Nanobody substitutions against an RHS repeat protein

Target, an RHS repeat protein from Leptolyngbya sp. SIO1E4: MFTRTEYTRDGRIKARIDERGNPTEYRYDAVGHLTEMIYADDTPNNLSDKPRMTVTYDAAGRRMAETDALGYTTRYLYEELGRVTETHFL

Starting nanobody (VHH), numbered sequentially rather than by an antibody scheme: QVQLQESGGGLVQAGGSLRLSCAASGSNLLILEMGWYRQAPGKQRELVAHSAGPPKIKYADSVKGRFTISRDNAKNTVYLQMNSLKPEDTAVYYCNAPALDTANALKEYWGQGTQVTVSS

The predicted pose of the binder on its target:
């Protein structure tokens, strides 16, 4: 599906380009964790941004939340055994 | 640590239908995209259908109107409904999911594949 990969200067995947030239873009925070995935979109450009997923992290570098392209957020709570609890909200 | 398991393949007559399932398992998964690829004998693996979060869905031209991909994010499962099957659809079908692992590294995961055989 993807024909070309572009990288950041420090070697992380920046974009994956499909056969029609449409990019899926990946953005990172200062410590190198993925914070956004901006999906390839070949619809005409308009005022709306491309659909994206966002990810946030706790101080230990574990995923704390992700928000999908429709705005639904899943949150993770970590127990002493490493298990997670998911929470939905608008 | 991420594992993908396909099911639902089999032998079917031309014009028939099958529904494939791919369940992803693993702790603390974030699955960015899920999709179906297929490989016929002597051919390269090709995209069949791809879902990159709601509502982004993409199909190969050869399956548009016949195949439908859907996701159940709560179960980390993707489905492929295959209608009006043709002998040309005969292939091993693979599930694919680029995902973040527990170290937040982006990795691409593949299932072991499920055979679909369409007889004339």
């Amino acid at each position: 599906m993807f024909t070309r990969t572009e990288y950041t200067r420090d070697g992380r995947i920046k974009a994956r380009i499909d056969e029609r030239g449409n990019p899926t873009e990946y953005r990172y925070d200062a410590v190198g964790h993925l914070t956004e995935m901006i999906y390839a979109d070949d619809t005409p450009n308009n005022l709306s941004d491309k659909p994206r997923m966002t990810v946030t992290y706790d101080a230990a570098g574990r995923r704390m939340a992700e928000t999908d392209a429709l705005g639904y957020t899943t949150r993770y709570l970590y127990e002493e055994l490493g298990r997670v609890t998911e929470t939905h909200f608008l | 640590q991420v594992q993908l398991q396909e099911s639902g393949g089999g032998l079917v007559q031309a014009g028939g239908s099958l529904r494939l399932s791919c369940a992803a398992s693993g702790s603390n998964l974030l699955i960015l995209e899920m999709g179906w690829y297929r490989q016929a004998p002597g051919k390269q693996r090709e995209l069949v259908a791809h879902s990159a979060g709601p509502p982004k869905i993409k199909y190969a031209d050869s399956v548009k109107g016949r195949f439908t991909i859907s996701r159940d994010n709560a179960k980390n499962t993707v489905y492929l409904q295959m209608n009006s099957l043709k002998p040309e659809d005969t292939a091993v079908y693979y599930c694919n999911a680029p995902a973040l692992d527990t170290a937040n590294a982006l990795k691409e995961y593949w299932g072991q594949g499920t055979q679909v055989t369409v007889s004339s």

The structures here are computed models, and every effect on binding is predicted from them, not measured.

1. L32F+K56R comes out about level with the starting design in the prediction. The substitutions put an aromatic ring in CDR1 and exchange one positive side chain for another in CDR2. Neither design settles into a reliable position on the target, so there are no contacts to compare. The starting design remains the baseline.

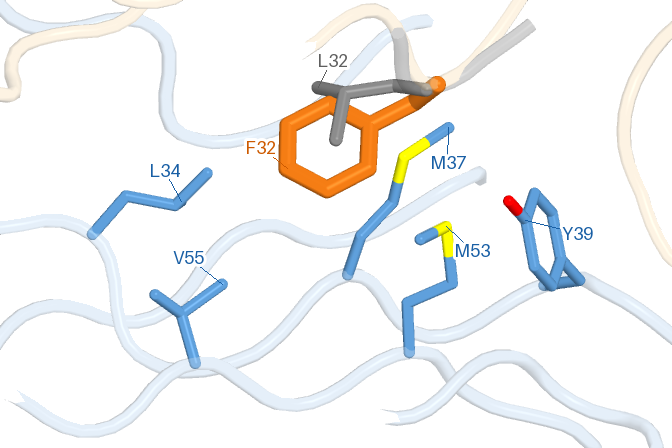
L32F with target L34, M37, Y39, M53 and V55, showing the old side chain in gray, the new one in orange and target residues in blue. Each close-up shows one of several predicted models, with close polar atoms joined by dashes; the discussion ignores those that don't recur across predictions.

2. L32M+A52Q+L100V is expected to leave affinity much as it is, and is not kept. With one substitution in each CDR, the nanobody's placement is still too uncertain to interpret.

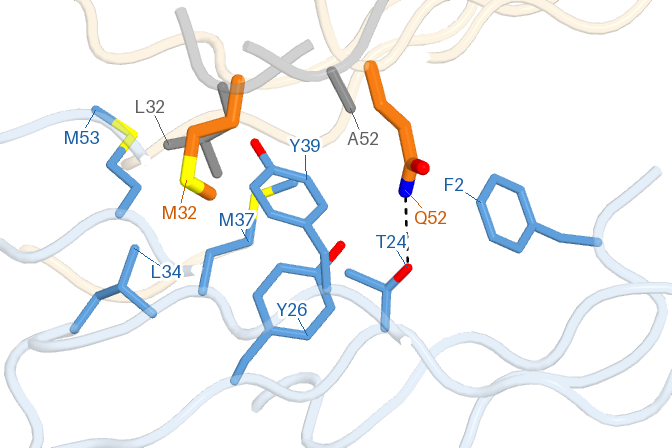
L32M+A52Q with target F2, T24, Y26, L34, M37, Y39 and M53.

3. L29I+L32F+P54A makes no clear difference to predicted binding, so the baseline stands. This candidate does take a defined position, with binder F32 against a hydrophobic patch formed by target L34, M37, M53 and V55. Binder I29 and A54 only graze target R63 and L70, respectively.

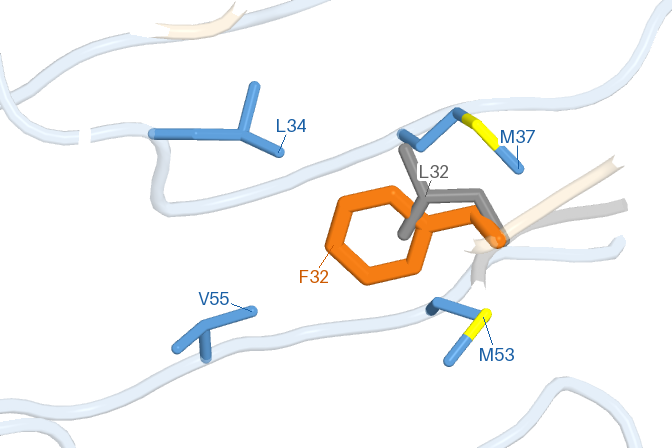
L32F with target L34, M37, M53 and V55.

4. A52W+G53P is predicted to bind more tightly and becomes the baseline. Where the starting design has no dependable placement, this candidate rests CDR2 residue P53 on target Y39, while W52 finds no lasting partner. Proline suits an aromatic face and may also stiffen the loop, though its effect cannot be separated from the tryptophan's.

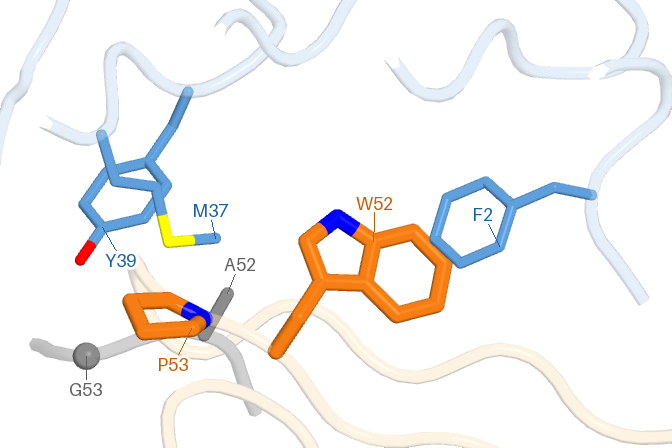
A52W+G53P with target F2, M37 and Y39.

5. L30R+L32F+P98L is expected to enhance affinity, and all three are carried forward. In CDR1, R30 gives up the leucine's contact with target M53 but forms a salt bridge to target E66, despite lying near the positive target R63. F32 keeps the contacts with target M37 and M53 and adds L34. In CDR3, P98 only brushes target R16, whereas L98 lies against both R16 and Y26. The charge pair and broader packing may both contribute.

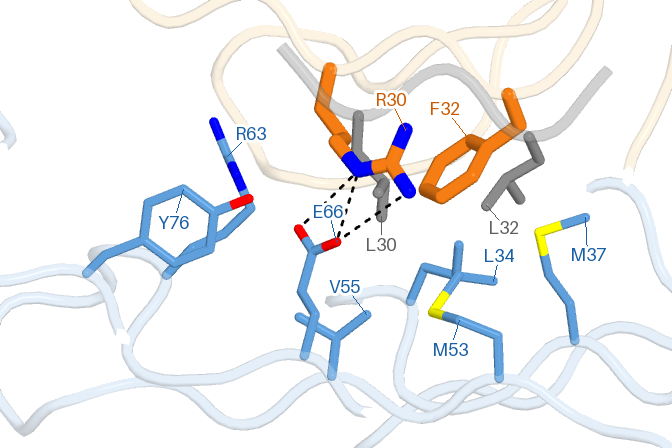
L30R+L32F with target L34, M37, M53, V55, R63, E66 and Y76.

6. With P53V+P54T, predicted binding is essentially unchanged, and the baseline keeps its prolines. Both CDR2 positions contact target Y39 before and after, which suggests that other compact side chains can cover this ring.

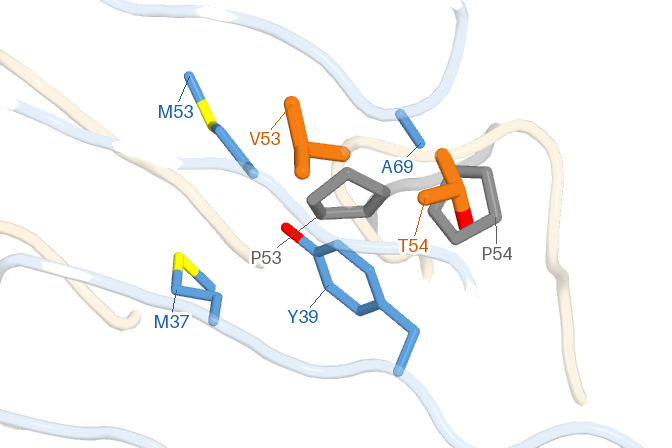
P53V+P54T with target M37, Y39, M53 and A69.

7. L29V+L106D comes out behind in the prediction and is dropped. In the baseline, L29 hardly reaches target R63, while L106 in CDR3 leans on target Y26. The candidate can no longer be placed reliably. A carboxylate at a hydrophobic contact is a plausible cause, although L106D is not tested alone.

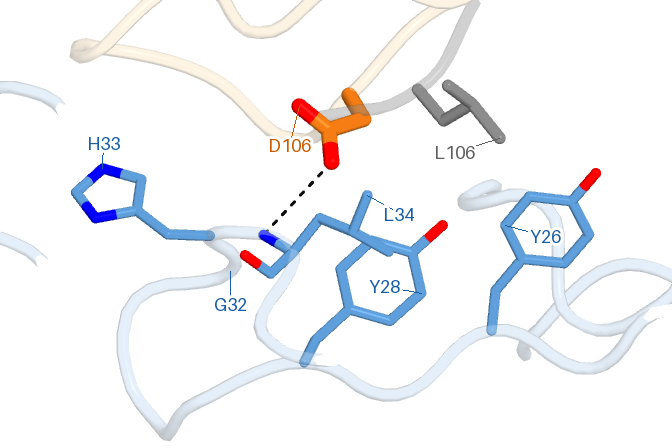
L106D with target Y26, Y28, G32, H33 and L34.

8. L29P+T102S+N104G is predicted to boost binding greatly and becomes the baseline. P29, like the leucine, only skims target R63. T102 has no stable contact, but S102 makes a backbone-to-backbone hydrogen bond with target R63 and touches target Y78. G104 sheds the asparagine's contacts with target H33, Y57 and G61 while keeping its backbone bond to target L34. Meanwhile, binder N28 gains packing against target Y76 and V84 and a hydrogen bond to Y78, and binder R30 comes clear of target R63. The smaller CDR3 residues may let both loops seat better.

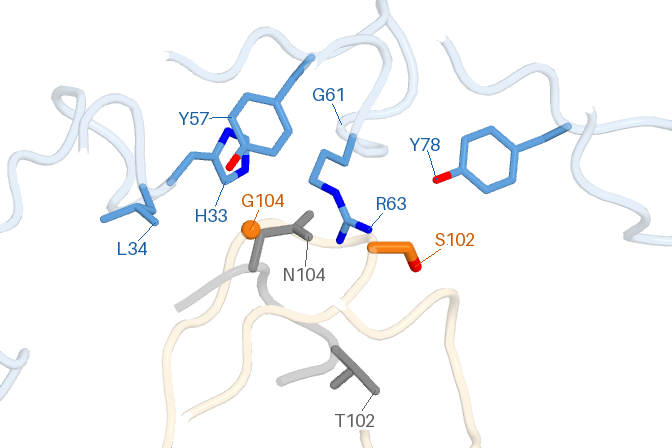
T102S+N104G with target H33, L34, Y57, G61, R63 and Y78.

9. D101S is expected neither to help nor to hurt, and is not adopted. Either CDR3 residue bonds to target R63 through its backbone, so the carboxylate appears dispensable. Binder L47 and K58 lose contact with target M1 at no evident cost.

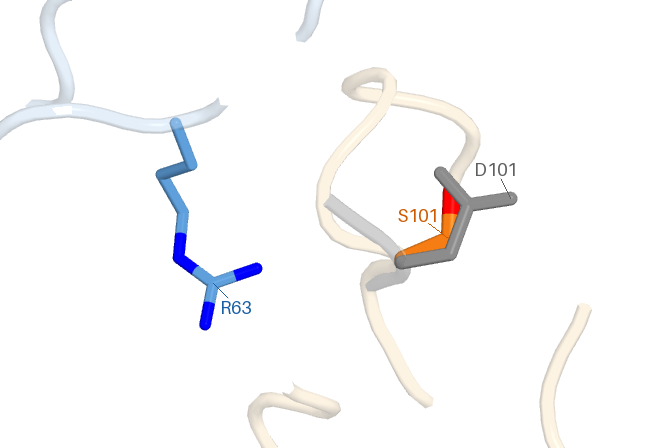
D101S with target R63.

10. D101H+L106H is predicted to bind far more weakly and is discarded. H101 keeps the backbone bond to target R63, and H106 stays on target Y26 while adding contact with L34 and a hydrogen bond to Y28. Other contacts form too, but binder N28 loses its bond to target Y78, and binder L47 and H50 leave target M1 and F2. The new contacts may come at the expense of the fit elsewhere.

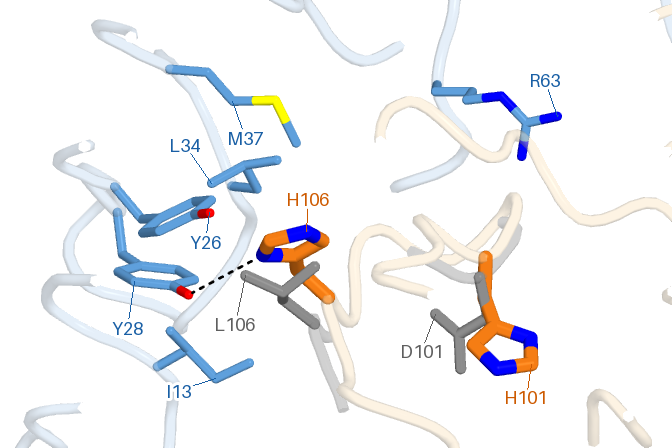
D101H+L106H with target I13, Y26, Y28, L34, M37 and R63.

11. W52F+A103Y is expected to reduce affinity sharply, so the baseline holds. F52 loses the tryptophan's contact with target M1. A103 sits at the fringe of target H33, Y57 and G61, whereas Y103 makes a backbone hydrogen bond to H33 and presses on target R62. Binder N28, L47 and H50 lose the same contacts as in candidate 10. Either the smaller CDR2 ring or the added CDR3 bulk could be responsible.

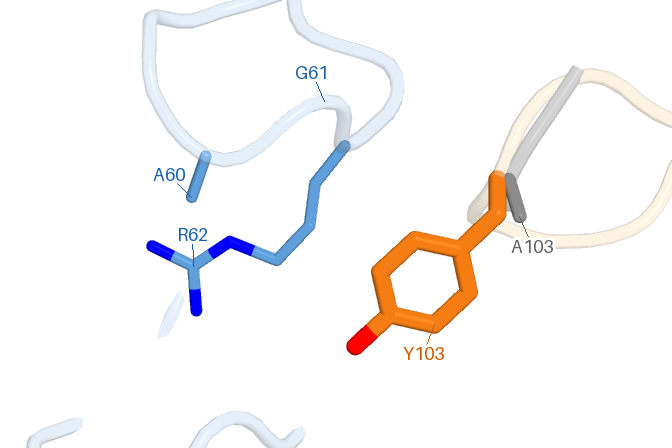
A103Y with target A60, G61 and R62.

12. W52A+K58N+G104N is predicted to diminish binding and is set aside. Both CDR2 positions lose target M1, and N58 also forfeits the lysine's salt bridge to target E19. N104 regains target H33, Y57 and G61, but binder R30 is again close to target R63, and binder N28 loses its hold on target R63, Y76 and Y78. This partly reverses candidate 8, suggesting that position 104 influences how CDR1 sits.

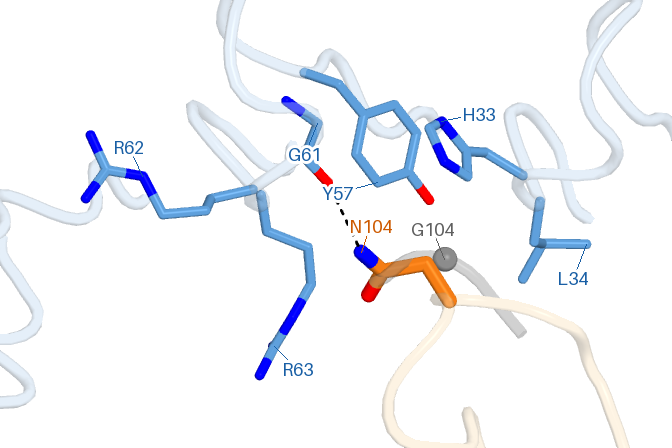
G104N with target H33, L34, Y57, G61, R62 and R63.

13. K58P+L100R comes out far behind in the prediction and is not kept. The candidate has no trustworthy placement, so only the baseline's contacts offer clues. Proline cannot replace the salt bridge from K58 to target E19. Binder L100 lies against target L34 and R63, where an arginine would probably meet both a hydrophobic surface and a like charge.

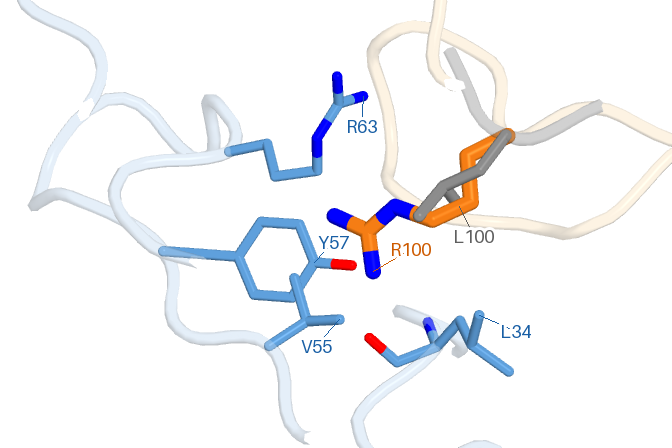
L100R overlaid on the baseline's pose, with target L34, V55, Y57 and R63.

14. R30G+L106I is expected to hurt considerably, and the baseline stays. G30 loses the salt bridge to target E66, while I106 keeps target Y26 and adds I13. The nanobody shifts, gaining some contacts but losing the backbone bonds from its L100 and D101 to target R63. Removing the arginine may release an anchor, though the branched isoleucine could also alter the fit.

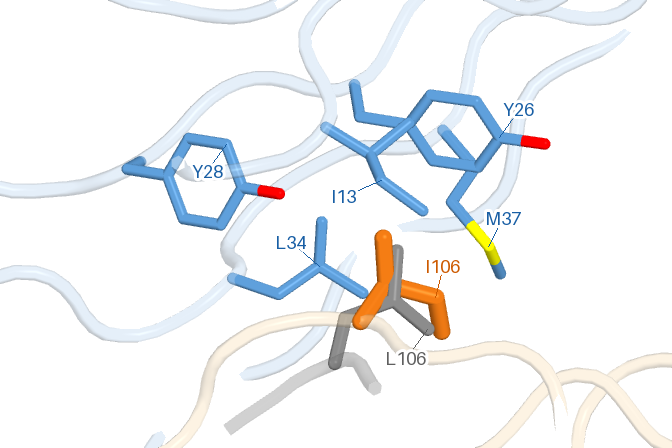
L106I with target I13, Y26, Y28, L34 and M37.

15. G104M is predicted to bind much more weakly and is rejected. Methionine keeps the backbone bond to target L34 and adds packing against target H33, Y57 and R63. However, the nanobody moves: its R30 approaches target R63, and its N28 loses target R63, Y76 and Y78. This lone substitution echoes the asparagine in candidate 12, supporting the inference that a side chain here displaces CDR1.

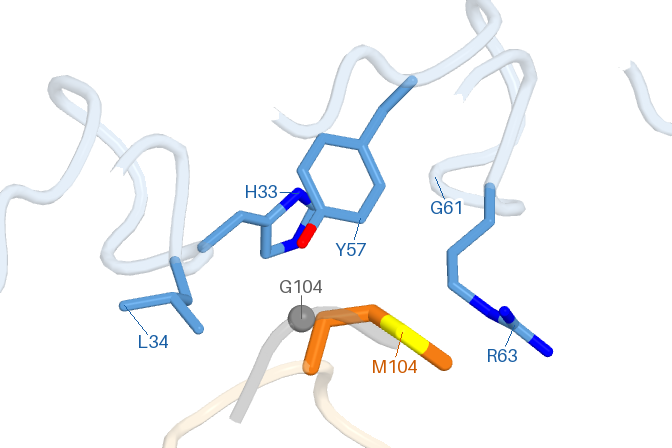
G104M with target H33, L34, Y57, G61 and R63.

16. K107G comes out ahead in the prediction and is the new baseline. Neither residue at this CDR3 position has a persistent target contact. Elsewhere, binder L100 gains target V55 and binder K58 loses target M1. These contacts do not clearly explain the gain, which may reflect a change in loop shape.

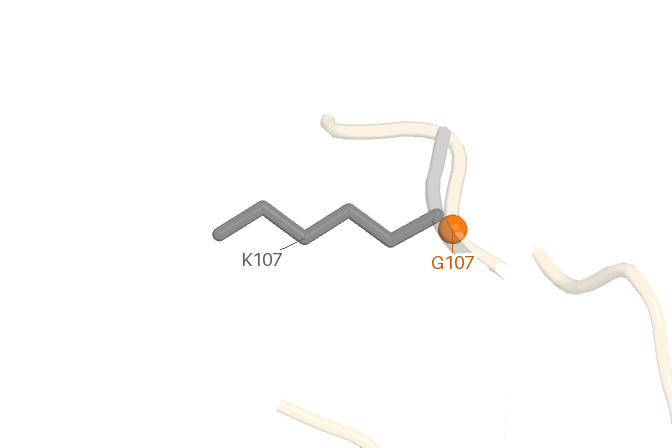
K107G, with no target residue near enough to draw.

17. For S102R+A103M, expected affinity is about the same, and neither substitution is retained. R102 preserves the serine's backbone bond to target R63 and its contact with Y78, so a small side chain seems unnecessary there. M103 packs against target G61 and R62, where alanine makes only marginal contact, with no net benefit for the pair.

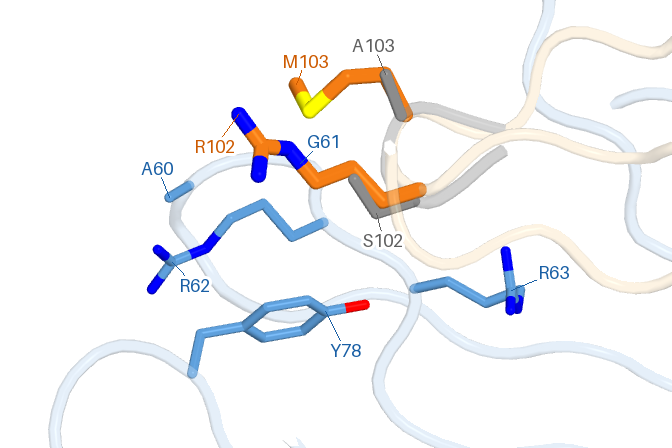
S102R+A103M with target A60, G61, R62, R63 and Y78.

18. F32Y is expected to reduce affinity, so phenylalanine stays. The tyrosine keeps target M37 and M53 and hydrogen-bonds to E66, but leaves target Y26 and L34. Binder N28 loses its bond to target Y78 and binder K56 its salt bridge to target D18, while binder L47 and E108 gain target F2 and R16. The hydroxyl may draw the ring away from part of its hydrophobic patch.

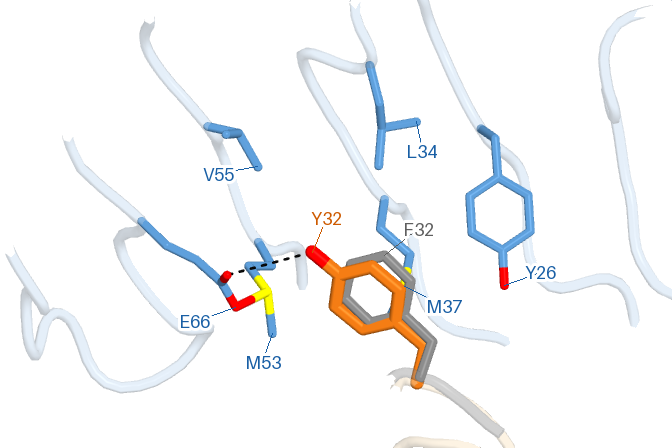
F32Y with target Y26, L34, M37, M53, V55 and E66.

19. P29K+A103L is predicted to diminish binding severely and is dropped. K29 lacks even the proline's faint contact with target R63, and L103 rests on target R62. Binder E33 and L106 gain contacts, but N28 loses target Y76 and Y78, and F32 loses target Y26. Since methionine at 103 is tolerated in candidate 17, bulk alone is an incomplete explanation. Leucine's shape or the loss of proline's rigidity may matter.

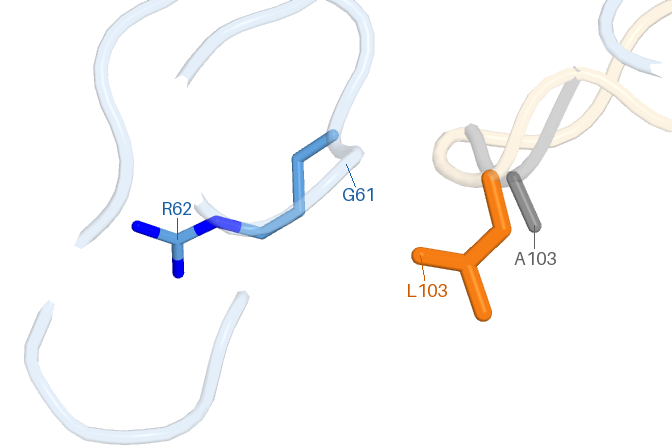
A103L with target G61 and R62.

The best design is candidate 16, which carries L29P+L30R+L32F+A52W+G53P+P98L+T102S+N104G+K107G. It has a confidently modelled interface and is predicted to bind far more tightly than the starting design.

Its sequence: QVQLQESGGGLVQAGGSLRLSCAASGSNPRIFEMGWYRQAPGKQRELVAHSWPPPKIKYADSVKGRFTISRDNAKNTVYLQMNSLKPEDTAVYYCNALALDSAGALGEYWGQGTQVTVSS

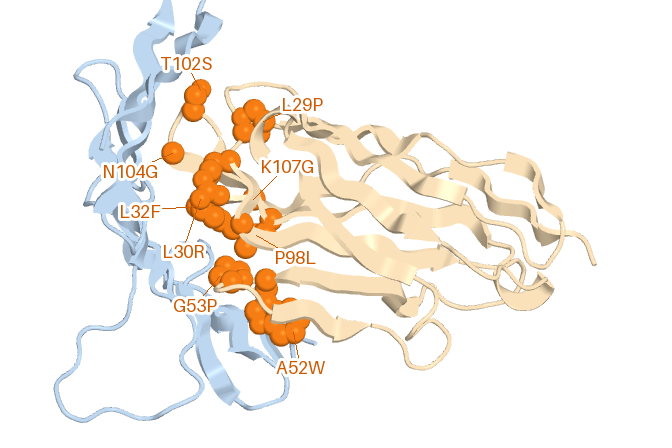
The whole final complex, with the target in pale blue, the binder in pale orange and side chains that differ from the start as orange spheres.

The predictions favor a binder that covers the target's strands with hydrophobic side chains. Binder F32 sits on target Y26, L34, M37 and M53, and is preferred to tyrosine. Binder leucines 98, 100 and 106 extend the coverage over target I13, Y26, L34 and V55. In CDR2, compact residues at 53 and 54 cover target Y39, and W52 lies on target F2 and D18. Salt bridges accompany this packing, from binder R30, E33, K56 and K58 to target E66, R16, D18 and E19, respectively. Most of these positions are not tested singly.

In CDR3, the predictions favor backbone hydrogen bonds from positions 100 to 102 to target R63, with some freedom of side chain at 101 and 102. They also favor glycine at 104, bonded to target L34, and at 107, which has no steady contact. The changes to avoid are a sizeable side chain at 104, a hydroxyl on the ring at 32 and, less certainly, charged or polar replacements for leucines 100 and 106 or removal of the salt bridges at 30 and 58. Added local contacts deserve particular caution when they cost binder N28 its hydrogen bond to target Y78, a loss that repeatedly accompanies weaker predicted binding.